# Fitting a small helical binder to a Streptomyces DUF3168 protein

The target is a DUF3168 domain-containing protein from Streptomyces, or possibly one domain of it: MSTQAFAAKAALRDMIKALPALAGYQVTWGYPMRNPERRWVFVGEVQWPDSQWVTNRSRDEVFEVSVIVNCQLSAGTAEEVESELQRMAAGIEDGMKAAPTLGIQSVVTSDFIPKKLSSFPSDQVYEGQFEAVVRVKARL

The starting design is a 70-residue minibinder: MSRREQEGAFKVFMNQVSRMLRAFRRQLSRREVRELRRLIRRYARRQVRRGEAPDPGYALQQIQRVIAAQ

Here is the predicted structure of the unmutated complex.
């Protein structure tokens, strides 16, 4: 199967690592295999919502890469955690707007699509998680 | 998702659930914590097998339902 998913995940991880807004965040390919830090970003699973077209050389490939941002803040309020997550998400979105092809020749465009924001008490801190997908359109 | 990635996602989520349960420890009995952990663990296994990230919102919802039912 010919796909740009691997290249797209790598480009996303590298772009996110370079963003000033995410300074100090642990950025990983997929879920961490060991203890994550209090601030992390996963570039996660890939899904093909139109799976019947993934292997067609003459057709567009569309896939979604999961991006999850998580933080634990000693400040202790839902609002503070959600504001931090919103700042992170905006940084990622802005980075993608600056490079919508991810620097990949075959990629036509990519879109940042928010999915879920949650916050909750967590032991001695407040914790939250923001989930999004990056939808990538590639012309093979 | 690889089997290694599934186990990572599961462990990260269940550690997060443990932190969440500790935050509610004054509002939950030991039995309730044990039962919540079992319920949430089963959910998380299901999610990672499907290649989906377990949702901490689900865990919070289950905790809040138990507290509300007291």

The site spans several of the target's strands and the loops between them. One side includes Tyr31, Pro32 and Trp40, and the other includes Phe120, Pro121, Ser122, Asp123 and Glu127. The binder lays its first helix across both, with its third helix near Phe120.

Every structure and every shift in binding described here is computed, not measured. Each step alters the running best, initially the starting design, and is compared with it.

## The first helix along the site

What happens when the binder takes Ala23→Pro, Glu52→Asp, Pro56→Ala and Leu60→Phe together? Ala23 rests against the target's Pro121, Ser122 and Asp123, and Glu52 grazes Glu45. Pro56 and Leu60 both lie on the target's Phe120, with Pro56 also reaching Gln129. Predicted affinity falls sharply, and no reliable complex emerges. Proline inside a helix is a natural suspect, but any of the four could be responsible.

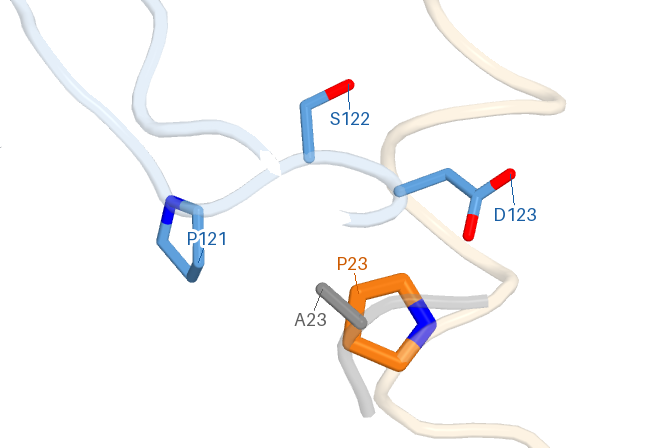
Ala23→Pro beside Pro121, Ser122 and Asp123, with the old side chain gray, the new one orange and the target's residues blue. Here and below, any dashes link polar atoms that lie close in one sampled model; only those that persist from model to model count as bonds in the text.

What about Ala23→Leu alone? The binder's alanine offers just a methyl group to the target's Pro121–Asp123 stretch. The predicted effect is strongly negative, and the binder's placement becomes uncertain. Leucine is comfortable in helices, so the likely trouble is lack of room.

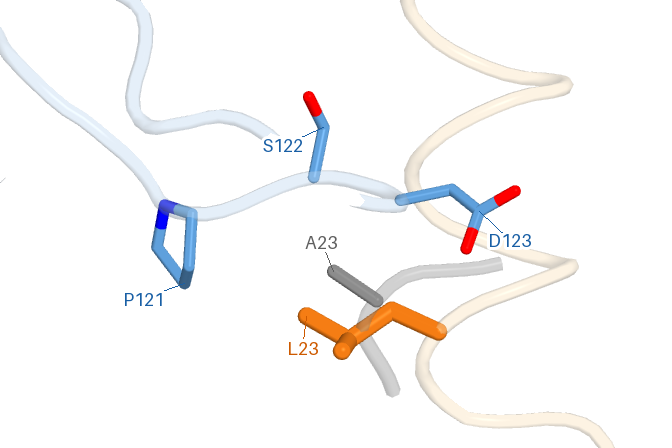
Ala23→Leu with the target's Pro121, Ser122 and Asp123.

How does Glu5→Ala fare? Near the start of the binder's first helix, Glu5 only brushes the target's Tyr31. The change is predicted to be harmless, with no clear gain, and is not kept. Alanine skims Tyr31 and Glu45, suggesting that the acid contributes little.

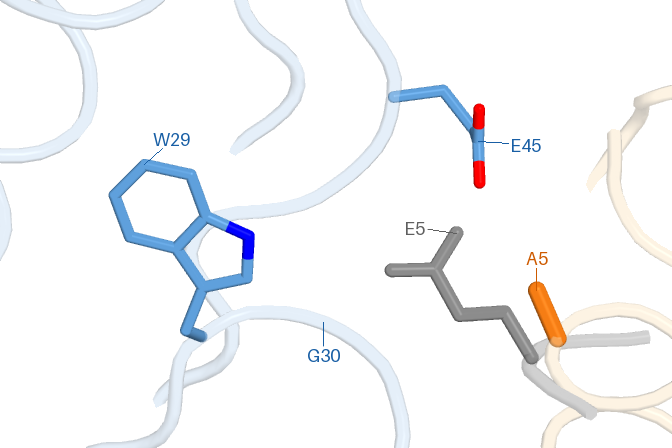
Glu5→Ala near the target's Trp29, Gly30 and Glu45.

What does Arg19→Met do? The binder's Arg19 touches the target's Gln72, hydrogen-bonds to Ser122 and forms a salt bridge with Glu127, while its backbone bonds to that of Asp123. The variant comes out far behind in the prediction, without a dependable binding position. Methionine is long and flexible too, so the missing charged tip is the probable cause.

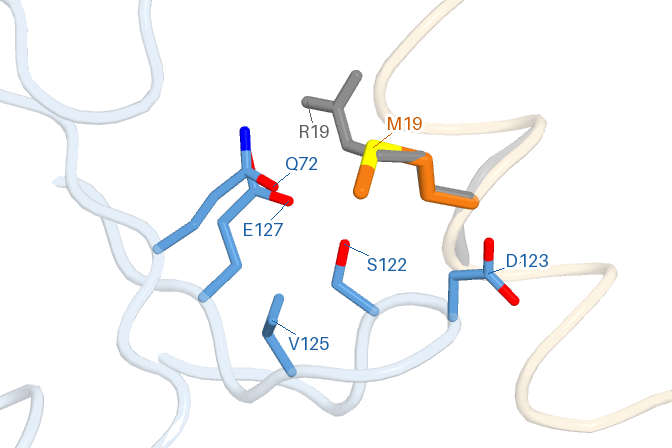
Arg19→Met, laid onto the earlier design's pose, with the target's Gln72, Ser122, Asp123 and Glu127.

And Glu5→Tyr, Arg22→Ile, Ala23→Ile and Ala53→Ile as a set? The binder's Arg22 forms a salt bridge with the target's Asp123, beside Ala23's contact. Glu5 and Ala53 both graze the target's Tyr31, and Ala53 also Ile68. Predicted affinity drops steeply, leaving no trustworthy complex. Crowding at position 23 would fit the leucine result, though it is not isolated here.

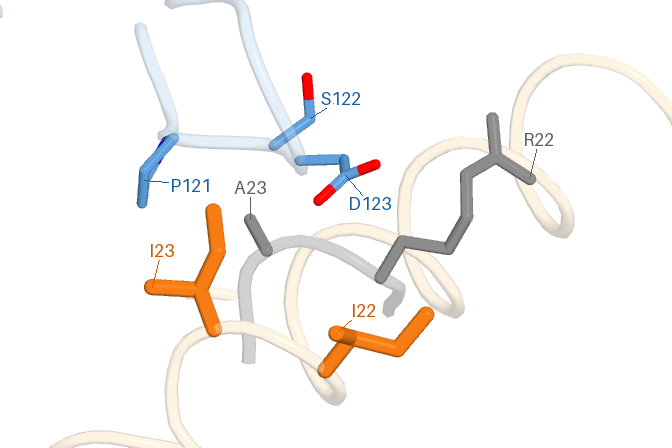
Ala23→Ile and Arg22→Ile beside the target's Pro121, Ser122 and Asp123.

## Around the target's Phe120 to Asp123

What follows from Met1→Val, Phe24→Tyr, Gly57→Pro and Leu60→Phe? The binder's Met1 meets the target's Glu45, Phe24 leans on Pro121, Gly57 skims Ser118 and Leu60 sits on Phe120. The combination is predicted to be very harmful, and its docking is unresolved. Three changes add bulk along one short stretch of target, which may be too much, but the blame cannot be divided.

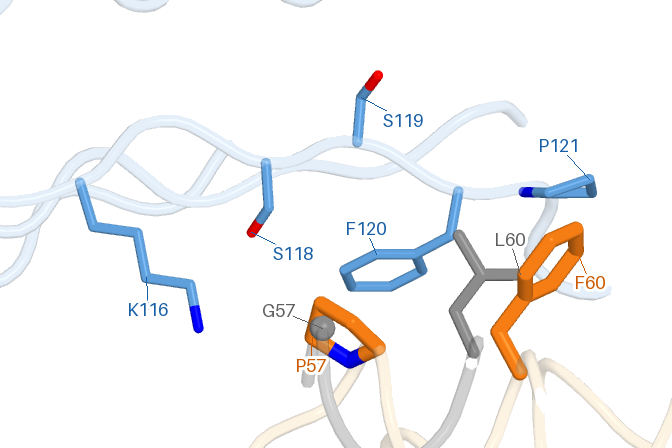
Leu60→Phe and Gly57→Pro near the target's Ser118, Phe120 and Pro121.

How about Gly8→Ile, Arg19→Trp, Ala23→Phe and Pro56→Met? The binder's Gly8 lightly touches the target's Tyr31, Arg19 pairs with Glu127, Ala23 lies against Pro121–Asp123 and Pro56 meets Phe120 and Gln129. This set lands far behind in the prediction, with no credible arrangement. It both removes the charge at 19 and enlarges 23, and either might be enough.

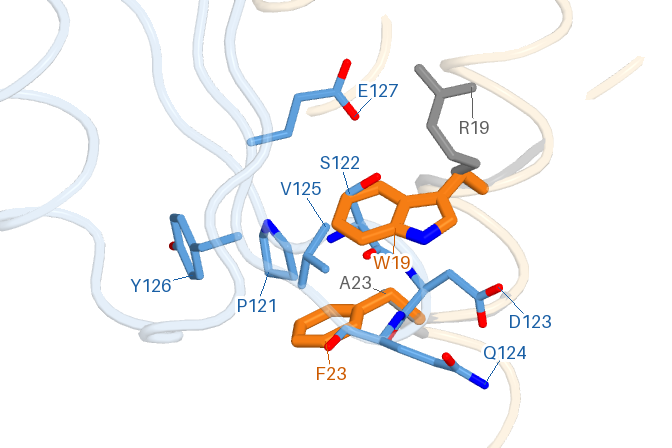
Arg19→Trp and Ala23→Phe, laid onto the earlier design's pose, with the target's Pro121 through Glu127.

What is the effect of Arg22→Val? The binder's arginine lies against the target's Asp123 and pairs with its charge. Predicted affinity is essentially unchanged, so the running best stays. Valine still touches Asp123, although the salt bridge is gone and the binder's Arg19 loses contact with the target's Gln72. This bridge appears dispensable, perhaps because water competes for it.

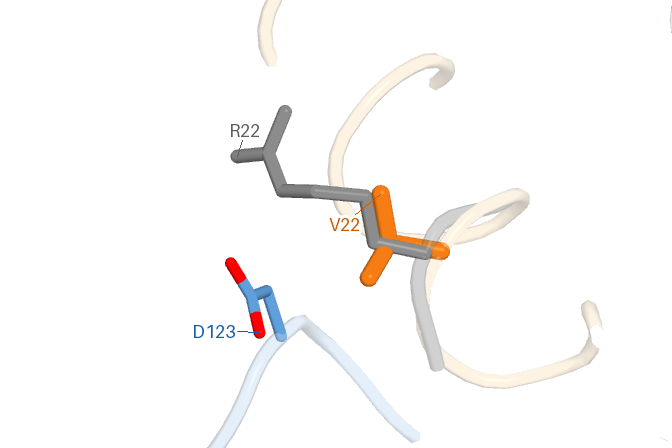
Arg22→Val next to the target's Asp123.

What comes of Phe24→Lys? The binder's aromatic ring rests on the target's Pro121. The predicted effect is heavily negative, and no convincing complex forms. Aromatic faces stack well against proline, and a flexible, charged lysine is probably a poor substitute. The ring may also support the binder's own fold.

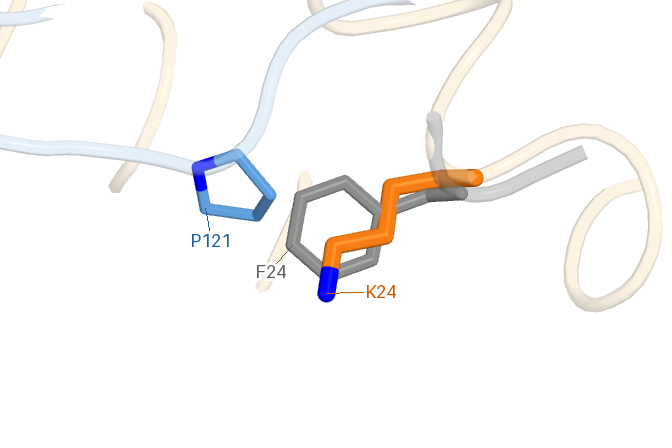
Phe24→Lys next to the target's Pro121.

Where does Leu60→His lead? From the binder's third helix, Leu60 contacts the target's Phe120. Predicted affinity rises, and this variant becomes the running best. Histidine touches both Phe120 and Pro121, while the binder's Arg19 gives up its close packing with the target's Gln72 and Ser122. A compact, flat ring plausibly suits these two neighboring rings. Phenylalanine at 60 has appeared only alongside other changes, so its own effect is unknown.

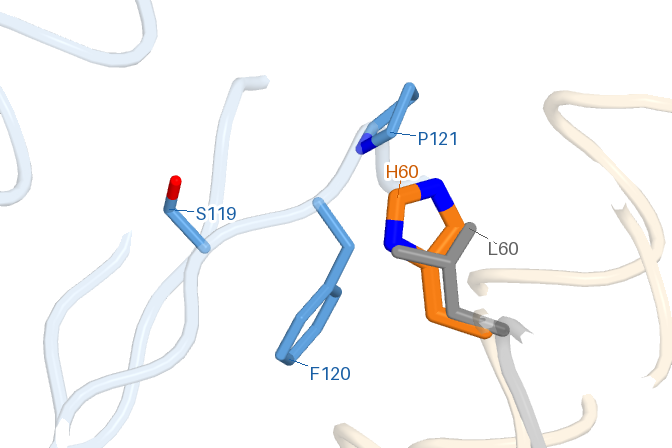
Leu60→His with the target's Ser119, Phe120 and Pro121.

## The binder's Pro56, Arg19 and their surroundings

With His60 in place, what do Arg22→Gln, Phe24→Gln, Glu52→Tyr and Pro56→Glu bring? The binder's Arg22 pairs with the target's Asp123, Phe24 covers Pro121, Glu52 brushes Glu45 and Gln47, and Pro56 meets Phe120 and Gln129. The set is predicted to do great harm, and the binder finds no assured position. Replacing two nonpolar rings with polar chains is a plausible cause, though neither change is tested separately.

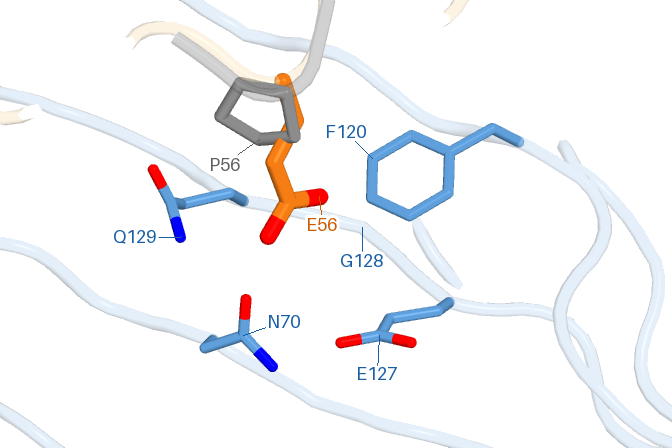
Pro56→Glu, laid onto the earlier design's pose, near the target's Phe120, Glu127 and Gln129.

What does Pro56→Leu do by itself? The proline sits at the start of the binder's third helix, against the target's Phe120 and Gln129. Predicted affinity falls a long way, and the modelled complex is unreliable. Greasiness alone seems insufficient. Proline's compact, rigid ring probably both fits the surface and sets up the helix, which would also fit the sets containing alanine, methionine or glutamate here.

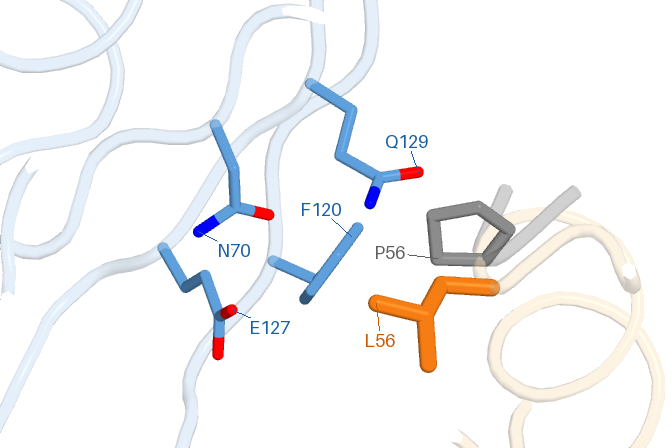
Pro56→Leu among the target's Asn70, Phe120, Glu127 and Gln129.

How does Arg19→Glu turn out? In the running best, the binder's Arg19 retains its salt bridge to the target's Glu127 and its contact and backbone bond with Asp123. The variant trails badly in the prediction and has no settled placement. An acid would probably be repelled by those two acidic residues. Like methionine and tryptophan, it lacks the positive charge this spot seems to need.

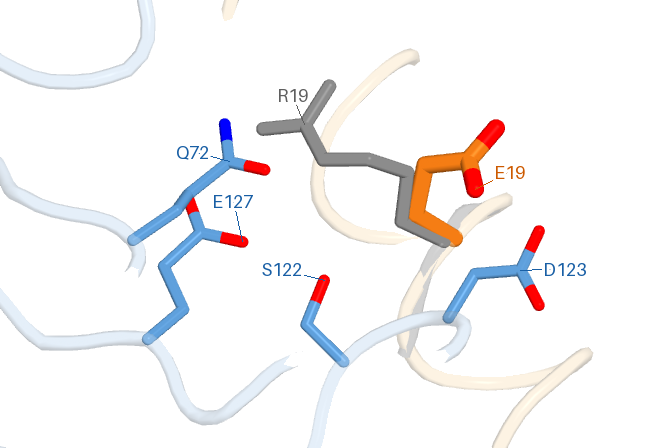
Arg19→Glu, laid onto the earlier design's pose, with the target's Gln72, Ser122, Asp123 and Glu127.

What about combining Ala9→Glu, Arg22→Phe, Ala23→Glu and Ala53→Tyr? The binder's Ala9 touches the target's Tyr31, Arg22 pairs with Asp123, Ala23 meets Pro121 and Ser122, and Ala53 grazes Ile68. The predicted effect is severely negative, with the docking left in doubt. Three alanines grow at once, so no single cause stands out, though enlarging position 23 is again a suspect.

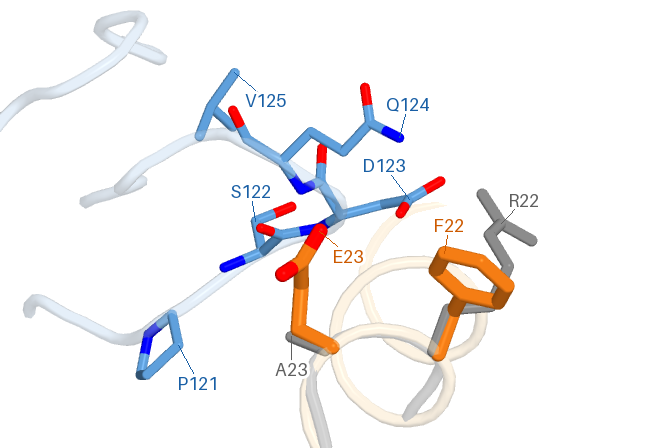
Ala23→Glu and Arg22→Phe, laid onto the earlier design's pose, beside the target's Pro121, Ser122 and Asp123.

## The target's Tyr31–Trp40 patch and the binder's periphery

What happens with Val12→Leu? In the running best, this first-helix valine contacts the target's Tyr31. The change is predicted to be helpful and is carried forward. Leucine keeps Tyr31 and also reaches Pro36 and Trp40. Its extra length likely fills this hydrophobic patch better, and leucine also favors a helix more than valine does.

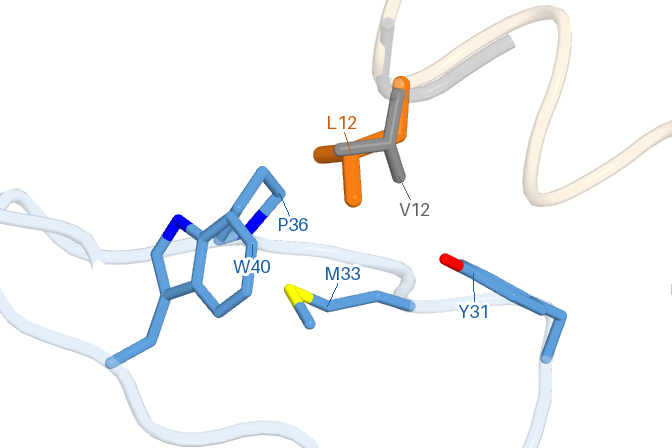
Val12→Leu among the target's Tyr31, Met33, Pro36 and Trp40.

How much does Arg50→Gln matter? Arg50, in the binder's second helix, has no lasting contact with the target. The variant comes out about level in the prediction and is set aside. Glutamine makes no steady contact either, which may explain the indifference. The binder's Glu52 now sits near the like-charged Glu45 of the target, without evident cost.

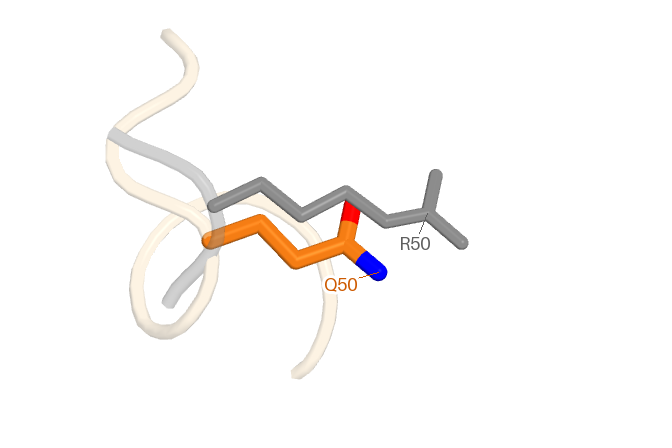
Arg50→Gln, with no target residue close enough to be drawn.

And if Glu5→Ala, Glu7→Arg, Ser18→Gly and Arg50→Gln arrive together? The binder's Glu5 skims the target's Gly30 and Tyr31, while the other three have no persistent target contact. This design comes out ahead in the prediction and becomes the running best. Ala5 now settles against Tyr31, while the binder's Leu12 loses Tyr31 and its Arg19 loses a hydrogen bond to the target's Ser122. The contacts do not clearly explain the gain. The changes at 5 and 50 were each neutral alone in earlier designs, and none of the four can claim the credit.

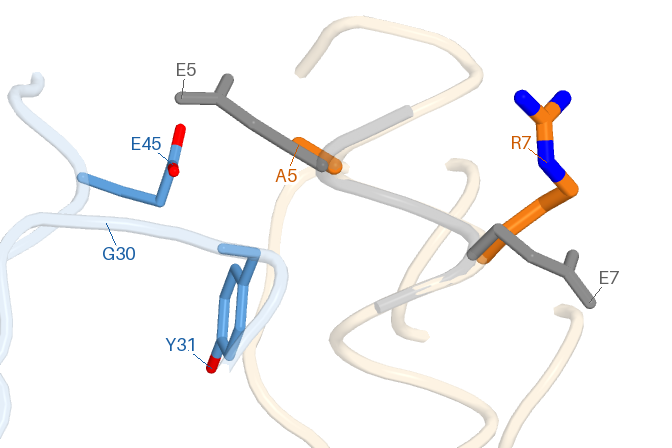
Glu5→Ala and Glu7→Arg near the target's Gly30, Tyr31 and Glu45.

What does Leu12→Phe do? The binder's leucine now nestles against the target's Met33, Pro36 and Trp40. Predicted affinity falls, and leucine stays. Phenylalanine keeps Pro36 and Trp40 and trades Met33 for Tyr31 and Pro32. Elsewhere, the binder's Gln16 swaps a hydrogen bond to the target's Asn70 for one to Gln129 and stops packing against Glu127. The binder's Arg4 leaves the target's Pro32, and its Asp55 nears the target's like-charged Glu131. The larger ring seems to nudge the binder out of its better fit.

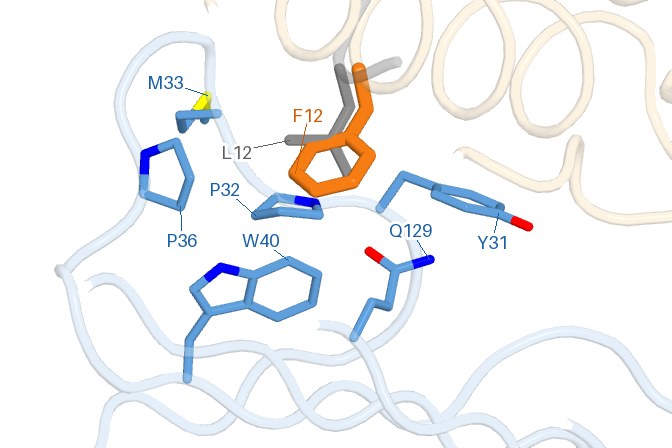
Leu12→Phe with the target's Tyr31, Pro32, Met33, Pro36 and Trp40.

## The whole complex

The best design overall carries Glu5→Ala, Glu7→Arg, Val12→Leu, Ser18→Gly, Arg50→Gln and Leu60→His. It comes out far ahead of the start in the prediction, with a confidently modelled interface.

Its sequence is: MSRRAQRGAFKLFMNQVGRMLRAFRRQLSRREVRELRRLIRRYARRQVRQGEAPDPGYAHQQIQRVIAAQ

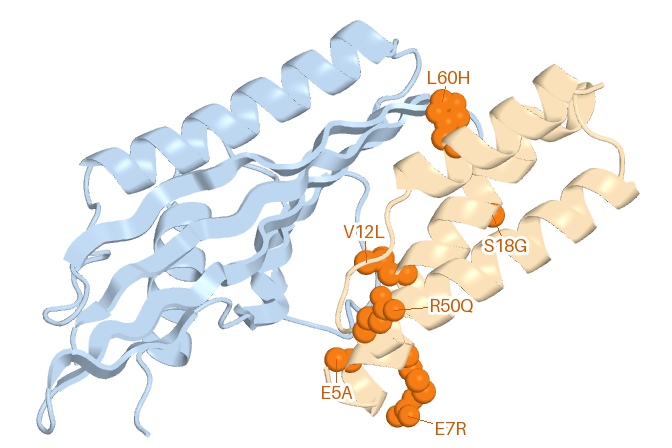
The final complex, with the target pale blue, the binder pale orange and side chains that differ from the start as orange spheres.

## What this target wants

The predictions favor a binder with arginine at 19 facing the target's Glu127, a small alanine at 23 against Pro121 and Ser122, and phenylalanine at 24 on Pro121. Around the target's Phe120, they favor proline at binder position 56 and histidine at 60. At binder position 12, leucine suits the patch around Pro36 and Trp40 better than valine or phenylalanine.

The binder's Gln16 hydrogen-bonds to the target's Asn70 and Glu127, its Met20 lies on Phe120, and its Asp55 pairs with Lys116. These three are never varied, so their importance is untested. Binder positions 5, 22 and 50 each tolerate the single change tried there.

The predictions argue against removing the positive charge at 19, enlarging 23, putting lysine at 24, replacing the proline at 56 or overfilling position 12.